# Substitutions in an antibody Fv against a ParE-like toxin domain

The binder covers a largely helical surface of its target, with adjoining strand and loop residues, where charged side chains lie among hydrophobic ones. The target is a type II bacterial toxin-antitoxin system ParE-like toxin domain-containing protein from Alicyclobacillaceae, and the binder is an antibody Fv.

Target sequence: MNTYSVKFTKQAEKDFLRLDNVVKKHAAKAFMKLQADFNAGHTLSGSLGGVRSLEFSAPGGDYRAAYVVDGGDCLIFLVGSHENFYKEAERRYRSSVSLLKKRDRL

Starting binder: VH: QVQLVQSGAEVKKPGASVKVSCKASGYTFTDALINWMRQAPGQGLEWMGWIYPIAGFTKYADKFQGRVTFTLDTSISTAYMELSRLRSDDTAVYYCARPNKGLGVSFPYWGQGTLVTVSS VL: DVVMTQSPLSLPVTLGQPASISCRSSQSLLSSDGNSKLHWYLQKPGQSPQLLIYLVSNRASGVPDRFSGSGSGTDFTLKISRVEAEDVGVYYCMQSVESPVTFGQGTKLEIK

Modelled complex:
Amino acid sequence: MNTYSVKFTKQAEKDFLRLDNVVKKHAAKAFMKLQADFNAGHTLSGSLGGVRSLEFSAPGGDYRAAYVVDGGDCLIFLVGSHENFYKEAERRYRSSVSLLKKRDRL
Amino acid sequence: QVQLVQSGAEVKKPGASVKVSCKASGYTFTDALINWMRQAPGQGLEWMGWIYPIAGFTKYADKFQGRVTFTLDTSISTAYMELSRLRSDDTAVYYCARPNKGLGVSFPYWGQGTLVTVSS
Amino acid sequence: DVVMTQSPLSLPVTLGQPASISCRSSQSLLSSDGNSKLHWYLQKPGQSPQLLIYLVSNRASGVPDRFSGSGSGTDFTLKISRVEAEDVGVYYCMQSVESPVTFGQGTKLEIK
């Protein structure tokens, strides 16, 4: 039984689909954890208060997904390697926060 | 090699639902997305969305959001597309298709198509 | 949504003669990876679409070299150097630069 649905913004969909197939499989397995428990990732602070980060390893390095929890959805808005991840998460979150709170999430 | 075999043609009345199956073989089912397209008679192709078999993640085209549901049975390597509250303009051939890595998001593999006819 | 516009929509061609199909997109198809995400399909009568050309100019496996693709930005062309009877069908361009994936209206190639 899955308590939460995993959803992607348009930008995170692009991030996910661009991943190498092996990395994409690791990402999907990591995201399955969110279906059962939104606490599988950890909370962020400061300008990213309200955002969570889910970390996973794959061939080629370490990756992260930024997401917010809204009702029964874990809405992923960034997937990428750890380099500059928080700066990019801040940029996307700031520019998209009002849209992320609307019903048109994916 | 890679094959996508779809369920047979269906005739439905308006307001009903239809569920089309797409059985994959010749590759590890969880390795690639399954995309769904449709083609009304004499018309072009229209993308409906995708499902990723590992976790069942879905993306639906806005036009179909709320009426279409993609599901899986991974034990038999099969994807399903269900379209509800059918209208006459849902009459079309429905296709499943699979991308290949290294080809961008292009579709080298298609099912044979499933004709769904919606008539009073 | 990215709108894909093909011309001509109907293309009668004499056997052995060249054919050319244009596809224009409402926005650039160039992706951050340096590739333009434009693909061509042929749907022969009664069949599923088959991939002909991916990423503008790359022939899919088994596609004869009389088929070639070119273009950049928003303007793309599929050429057939010498049309054969087996080339009859409807040709579609498709973009995959962003969701939703969209197709051109189709170009029906017929032997006159």

Nothing here has been measured: every structure and every effect on binding is a model's prediction. Binder residues are marked heavy or light and numbered sequentially along each chain. Each design is built from, and compared with, the best one so far, called the current lead.

## Heavy I54K

Does heavy I54K compromise recognition of the target? No, predicted recognition improves.

In CDR-H2, heavy I54 rests against target K25 and A28, whereas the lysine only grazes target A28 and M32. New contacts appear nearby: heavy W50 meets target F8, heavy F57 meets target F16, and heavy T58 hydrogen-bonds to target K7. A flexible, polar side chain may let the loop settle more comfortably. This design becomes the current lead.

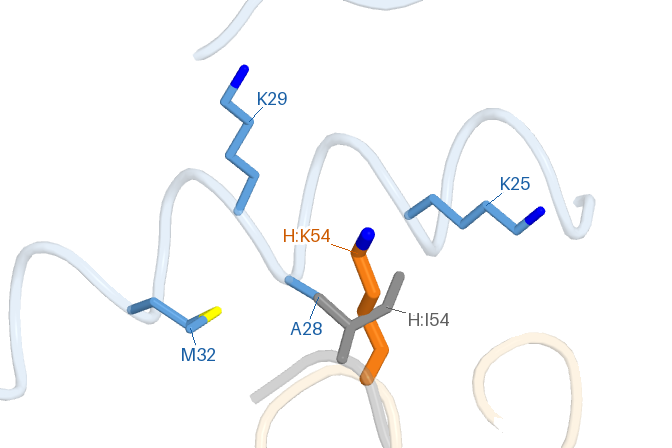
Heavy I54K beside target K25, A28, K29 and M32, with the old side chain gray, the new one orange and target residues blue. Here and below, any dashes link polar atoms that lie close in one sampled model; the text follows the consensus of the predictions, so the two can differ.

## Heavy T58A/K59T

Is heavy T58A/K59T a better binder, a worse binder, or equivalent? A far worse binder, the model predicts.

In the lead's CDR-H2, heavy T58 hydrogen-bonds to target K7, while heavy K59 forms a salt bridge with target E13 and a hydrogen bond to the backbone of target F8. The variant cannot be placed reliably. Alanine lacks the hydroxyl, and threonine lacks lysine's reach and charge, so either loss could matter. The lead is unchanged.

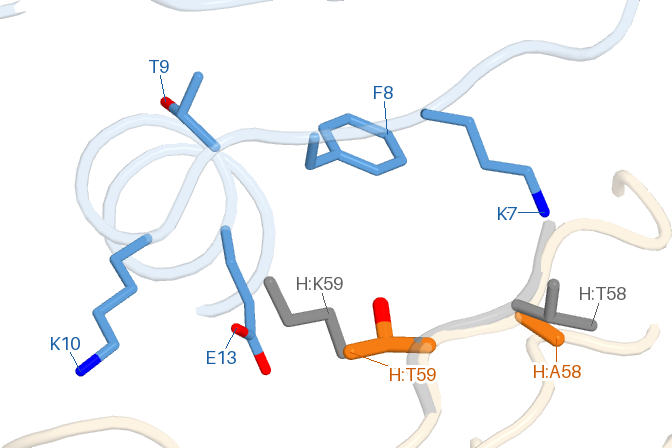
Heavy T58A/K59T laid onto the earlier design's pose, near target K7, F8, T9, K10 and E13.

## Heavy D31G/L33P and light S99M

What would you expect heavy D31G/L33P with light S99M to do to binding strength? Probably weaken it greatly, according to the prediction.

In CDR-H1, heavy D31 pairs with target K25 and heavy L33 lies against target L17. In CDR-L3, light S99 hydrogen-bonds to target E13 and, through its backbone, to target K10. No dependable pose emerges for the variant. It removes a charge and a hydroxyl and may reshape CDR-H1, but these effects cannot be separated. None of the substitutions is kept.

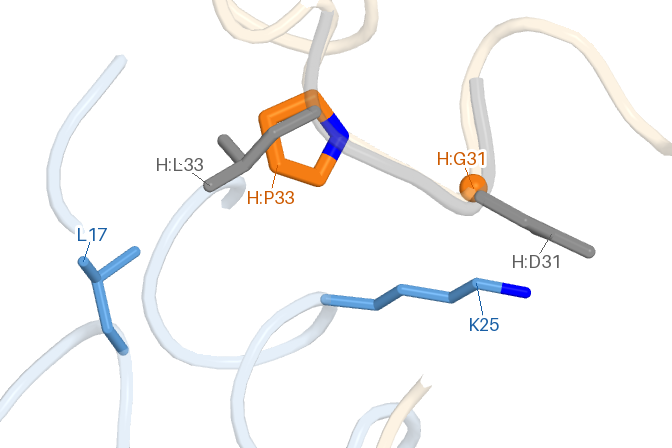
Heavy D31G/L33P laid onto the earlier design's pose, with target L17 and K25.

## Light E98R

Does light E98R compromise recognition? Yes, predicted recognition is severely compromised.

Light E98 in CDR-L3 forms a salt bridge with target K14. Arginine reverses the charge and would plausibly repel that lysine, although the variant's pose is too uncertain to show this. The glutamate stays.

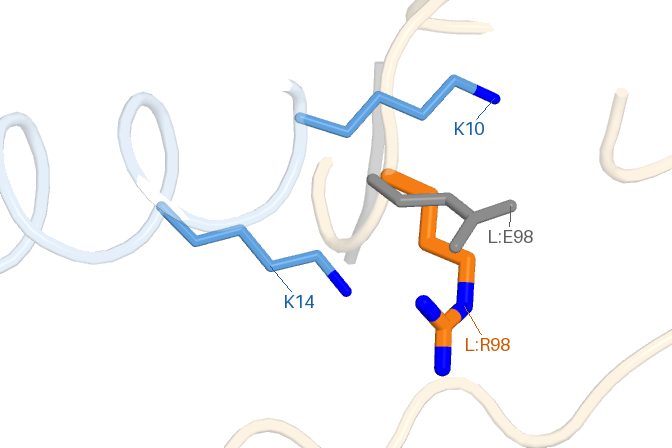
Light E98R laid onto the earlier design's pose, beside target K10 and K14.

## Heavy Y52V and light S32E

How does heavy Y52V with light S32E compare: better, worse, or equivalent? It is predicted to bind far worse.

The ring of heavy Y52 in CDR-H2 sits against target F16, K24 and A28, and light S32 in CDR-L1 hydrogen-bonds to target R18. The model finds no convincing arrangement for the variant. Valine probably cannot fill the ring's space, and glutamate, though complementary to arginine, may be too long here. Either could be responsible, and both are dropped.

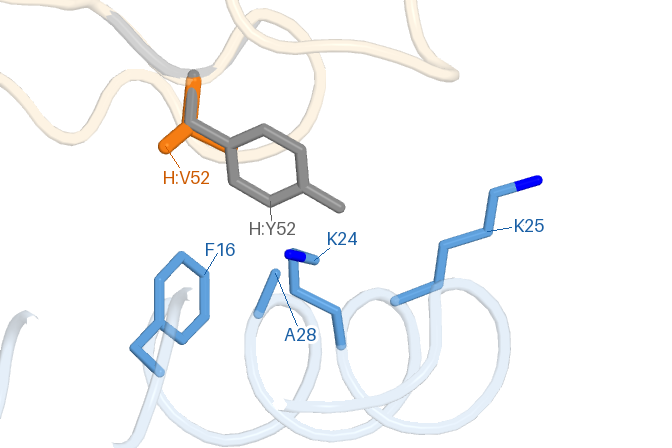
Heavy Y52V laid onto the earlier design's pose, among target F16, K24, K25 and A28.

## Light S99I

What, if anything, should light S99I do to binding strength? It is expected to weaken it greatly.

Light S99 makes hydrogen bonds to target K10 and E13, while the isoleucine variant has no trustworthy pose. A branched hydrocarbon cannot replace the hydroxyl's bond to target E13, and its bulk may crowd this polar spot. The lead keeps serine.

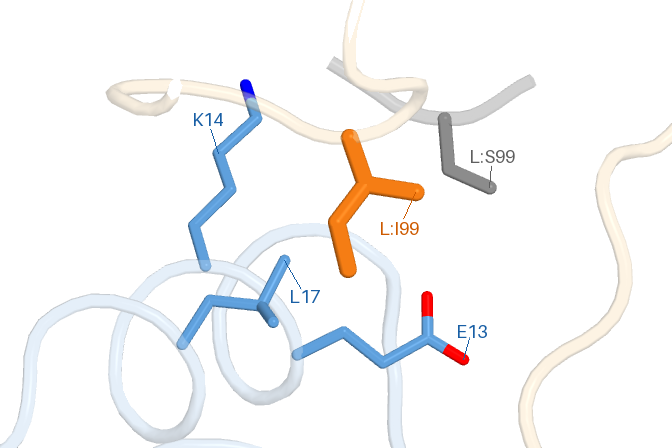
Light S99I with target E13, K14 and L17.

## Heavy V105N

Does heavy V105N impair recognition of the target? No, recognition is predicted to improve.

Heavy V105 in CDR-H3 has no consistent target contact, and asparagine only brushes target L17. Meanwhile, heavy K59 loses its bond to the backbone of target F8, and heavy K101 no longer rests on target N21. The contacts do not explain the gain. Heavy N105 joins heavy K54 in the current lead.

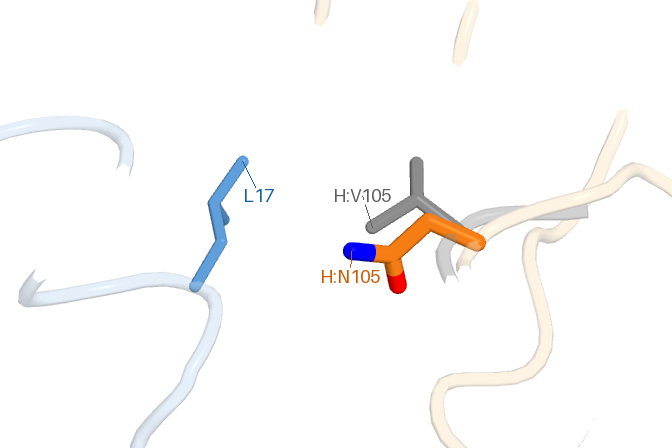
Heavy V105N beside target L17.

## Heavy Y52R

Does heavy Y52R make a better, worse or equivalent binder? A far worse one, by prediction.

The tyrosine lies against target F16, K24 and A28, and with arginine the model cannot settle on a complex. The substitution removes an aromatic ring and brings positive charge near target lysines. Together with the valine design, this suggests that the site favors the ring. Tyrosine is retained.

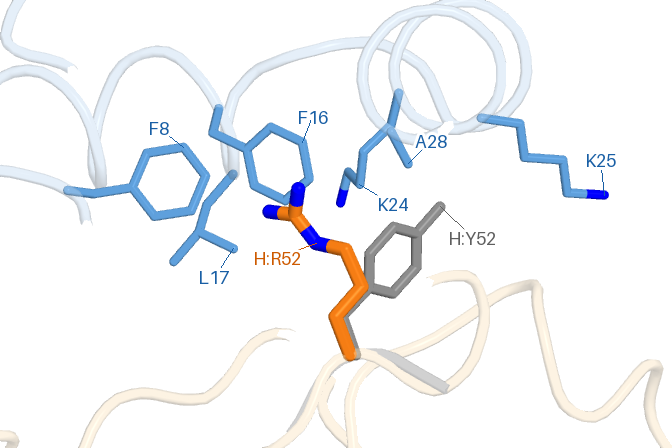
Heavy Y52R laid onto the earlier design's pose, with target F8, F16, L17, K24, K25 and A28.

## Heavy D31T/N105H

How would you expect heavy D31T/N105H to affect binding? The prediction is a large weakening.

In the lead, heavy D31 packs against target K25 and forms a salt bridge with it, while heavy N105 skims target L17. The variant's placement is unresolved. Losing the salt bridge is a plausible cause, but the larger histidine may contribute. Neither substitution is carried forward.

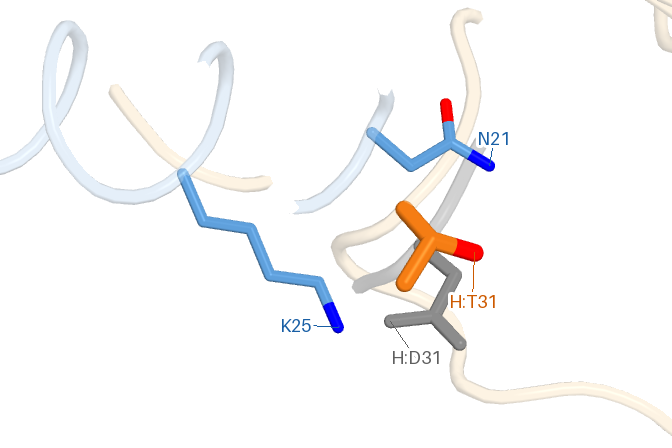
Heavy D31T laid onto the earlier design's pose, near target N21 and K25.

## Heavy K54D/G102E

Does heavy K54D/G102E compromise recognition? No, modelled recognition improves.

Heavy K54 makes only glancing contact with target K25, A28 and M32, and aspartate likewise grazes target K25 and A28. Heavy position 102 in CDR-H3 has no lasting contact as either glycine or glutamate. Both substitutions make the binder more negative, which may suit this lysine-rich surface, but neither can be credited alone. The pair enters the current lead.

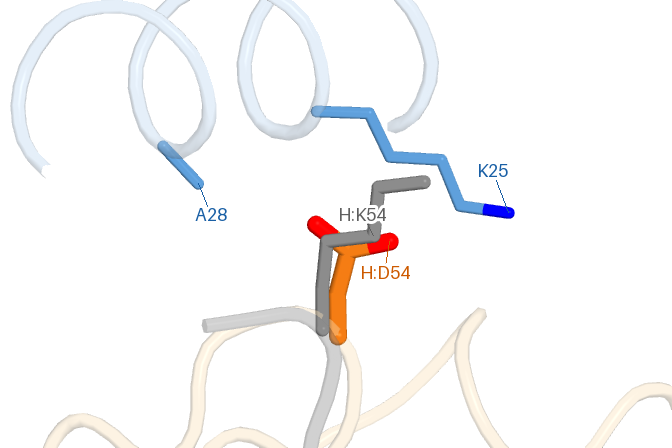
Heavy K54D beside target K25 and A28.

## Heavy D54I

Is heavy D54I better, worse, or equivalent as a binder? It is computed to be far worse.

The restored isoleucine presses against target K25 and A28, which aspartate only brushes, but heavy F57 loses its packing with target F16 and M32. Isoleucine has now ranked below both lysine and aspartate. A polar side chain of either charge therefore seems preferable, perhaps because it lets heavy F57 sit better. The lead keeps aspartate.

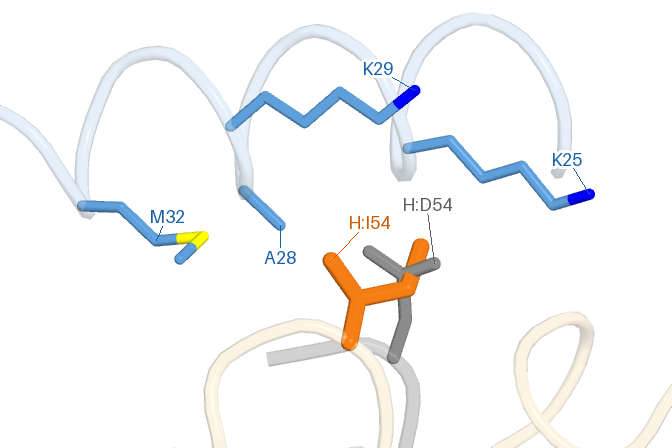
Heavy D54I with target K25, A28, K29 and M32.

## Heavy A32R/P99E

What would heavy A32R/P99E do to binding strength, if anything? Probably nothing, as the prediction is about the same.

Neither heavy A32 in CDR-H1 nor heavy P99 in CDR-H3 steadily engages the target. The arginine just reaches target N21, and the glutamate just reaches target K24. Heavy D54 gains a salt bridge with target K25, while light S99 loses its backbone hydrogen bond to target K10. These changes may offset each other, and the lead stays as it is.

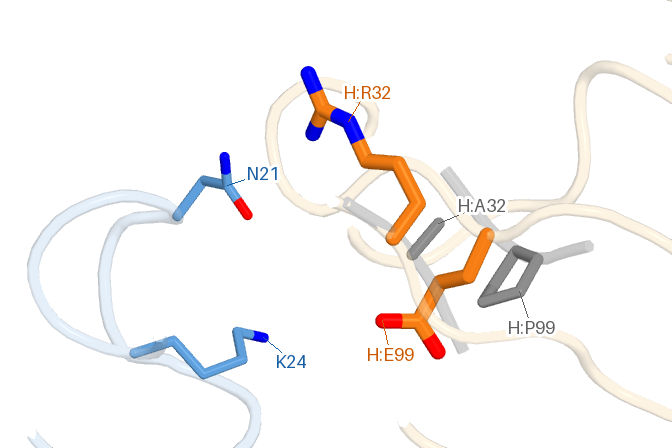
Heavy A32R/P99E near target N21 and K24.

## Heavy D31E

Does heavy D31E compromise recognition of the target? Yes, predicted recognition suffers.

Aspartate forms a salt bridge with target K25, whereas glutamate loses it and merely grazes target N21. Since the charge is unchanged, the extra methylene probably puts the carboxylate out of position. Heavy D31 is retained.

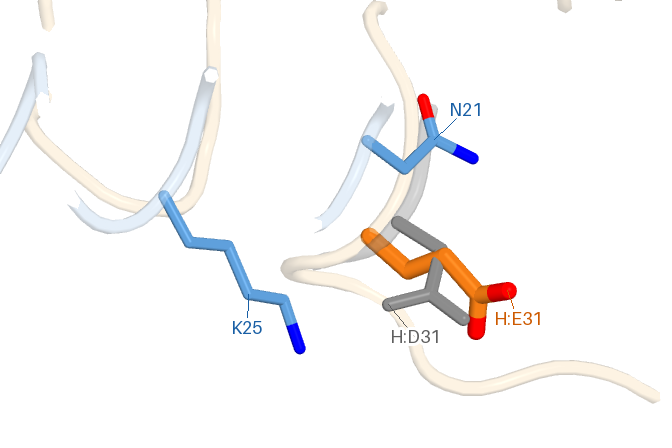
Heavy D31E beside target N21 and K25.

## Heavy D54E/K101V and light V97I

Is heavy D54E/K101V with light V97I a better, worse or equivalent binder? A better binder, the model predicts.

Heavy E54 rests against target K25, which the shorter aspartate only skims. Heavy K101V trades a salt bridge with target D20, along with packing and a hydrogen bond at target R18, for faint contacts along target L17 to N21 and at K24. Light position 97 in CDR-L3 brushes target K14 before and after.

Elsewhere, heavy L33 gains packing with target K24, and heavy Y52 and N105 hydrogen-bond to the backbones of target K25 and L17, respectively. Light S99 loses its backbone bond to target K10. A closer fit of the heavy loops may outweigh the losses, though no substitution is isolated. All three pass into the current lead.

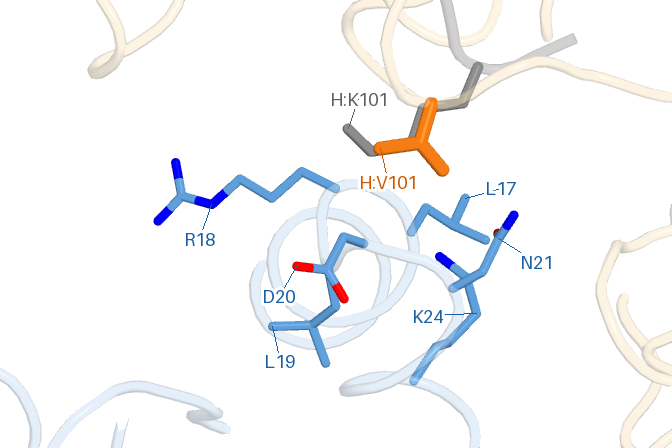
Heavy K101V with target L17, R18, L19, D20, N21 and K24.

## Heavy N105E

What would you expect heavy N105E to do to binding strength? Probably weaken it, according to the model.

Asparagine hydrogen-bonds to the backbone of target L17, while glutamate instead lies against target R18 and forms a salt bridge with it. That arginine also gains a bond to the backbone of light I97, but loses its bond to light S32 and sits close to the like charge of light K37. The new salt bridge apparently does not repay these costs. With valine also ranking lower, a neutral polar side chain seems to suit this position. The lead keeps asparagine.

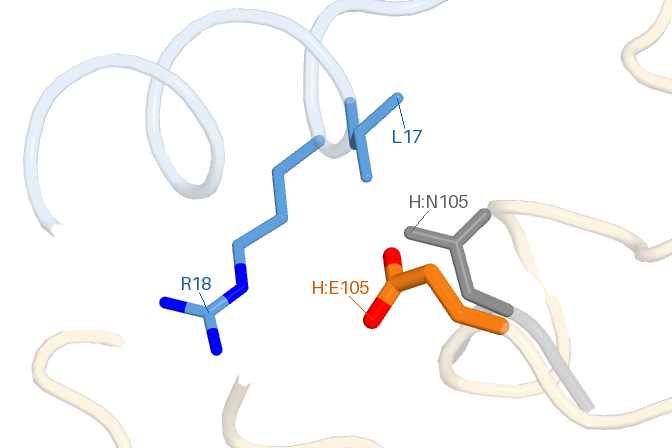
Heavy N105E beside target L17 and R18.

## Heavy I54E/K101V/G102E/V105N and light V97I

The best design overall carries these substitutions relative to the start. It is predicted to bind far better than the starting binder, and its interface is modelled with confidence.

Final binder: VH: QVQLVQSGAEVKKPGASVKVSCKASGYTFTDALINWMRQAPGQGLEWMGWIYPEAGFTKYADKFQGRVTFTLDTSISTAYMELSRLRSDDTAVYYCARPNVELGNSFPYWGQGTLVTVSS VL: DVVMTQSPLSLPVTLGQPASISCRSSQSLLSSDGNSKLHWYLQKPGQSPQLLIYLVSNRASGVPDRFSGSGSGTDFTLKISRVEAEDVGVYYCMQSIESPVTFGQGTKLEIK

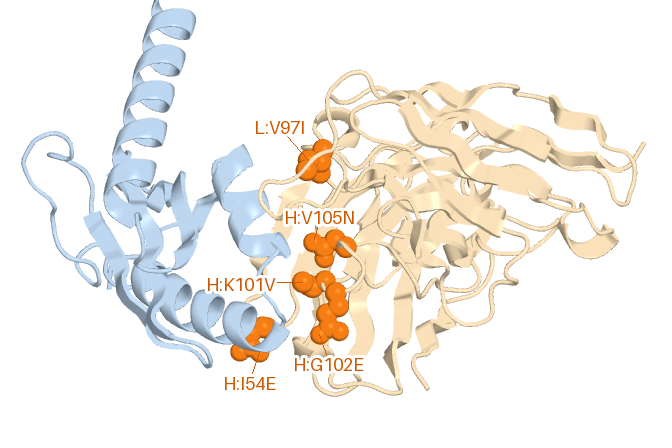
The whole final complex, with the target pale blue, the binder pale orange and side chains that differ from the start as orange spheres.

## What this target wants from a binder

The predictions favor an aromatic core in CDR-H2. Heavy Y52 covers target F16, K24 and A28, heavy W50 meets target E13 and L17, and heavy F57 lies against target V6, F8, A28 and F31. Heavy L33 and A55 add hydrophobic packing. Of these positions, only heavy Y52 is varied alone, so the case for the others rests mainly on modelled contacts.

Around this core, the predictions favor well-placed polar partners: a short acid at heavy 31 for target K25, an acid at light 98 for target K10 and K14, and serine at light 99 for target E13. Heavy K59 also pairs with target E13, and light S32 bonds to target R18. Heavy 54 does better with a charged side chain than with isoleucine, and heavy 105 does best with asparagine among the residues tried.

The changes to avoid are arginine at light 98 or heavy 52, isoleucine at heavy 54 or light 99, and glutamate at heavy 31 or 105. Negative charge appears to suit this basic surface only where it leaves the neighboring interactions in place.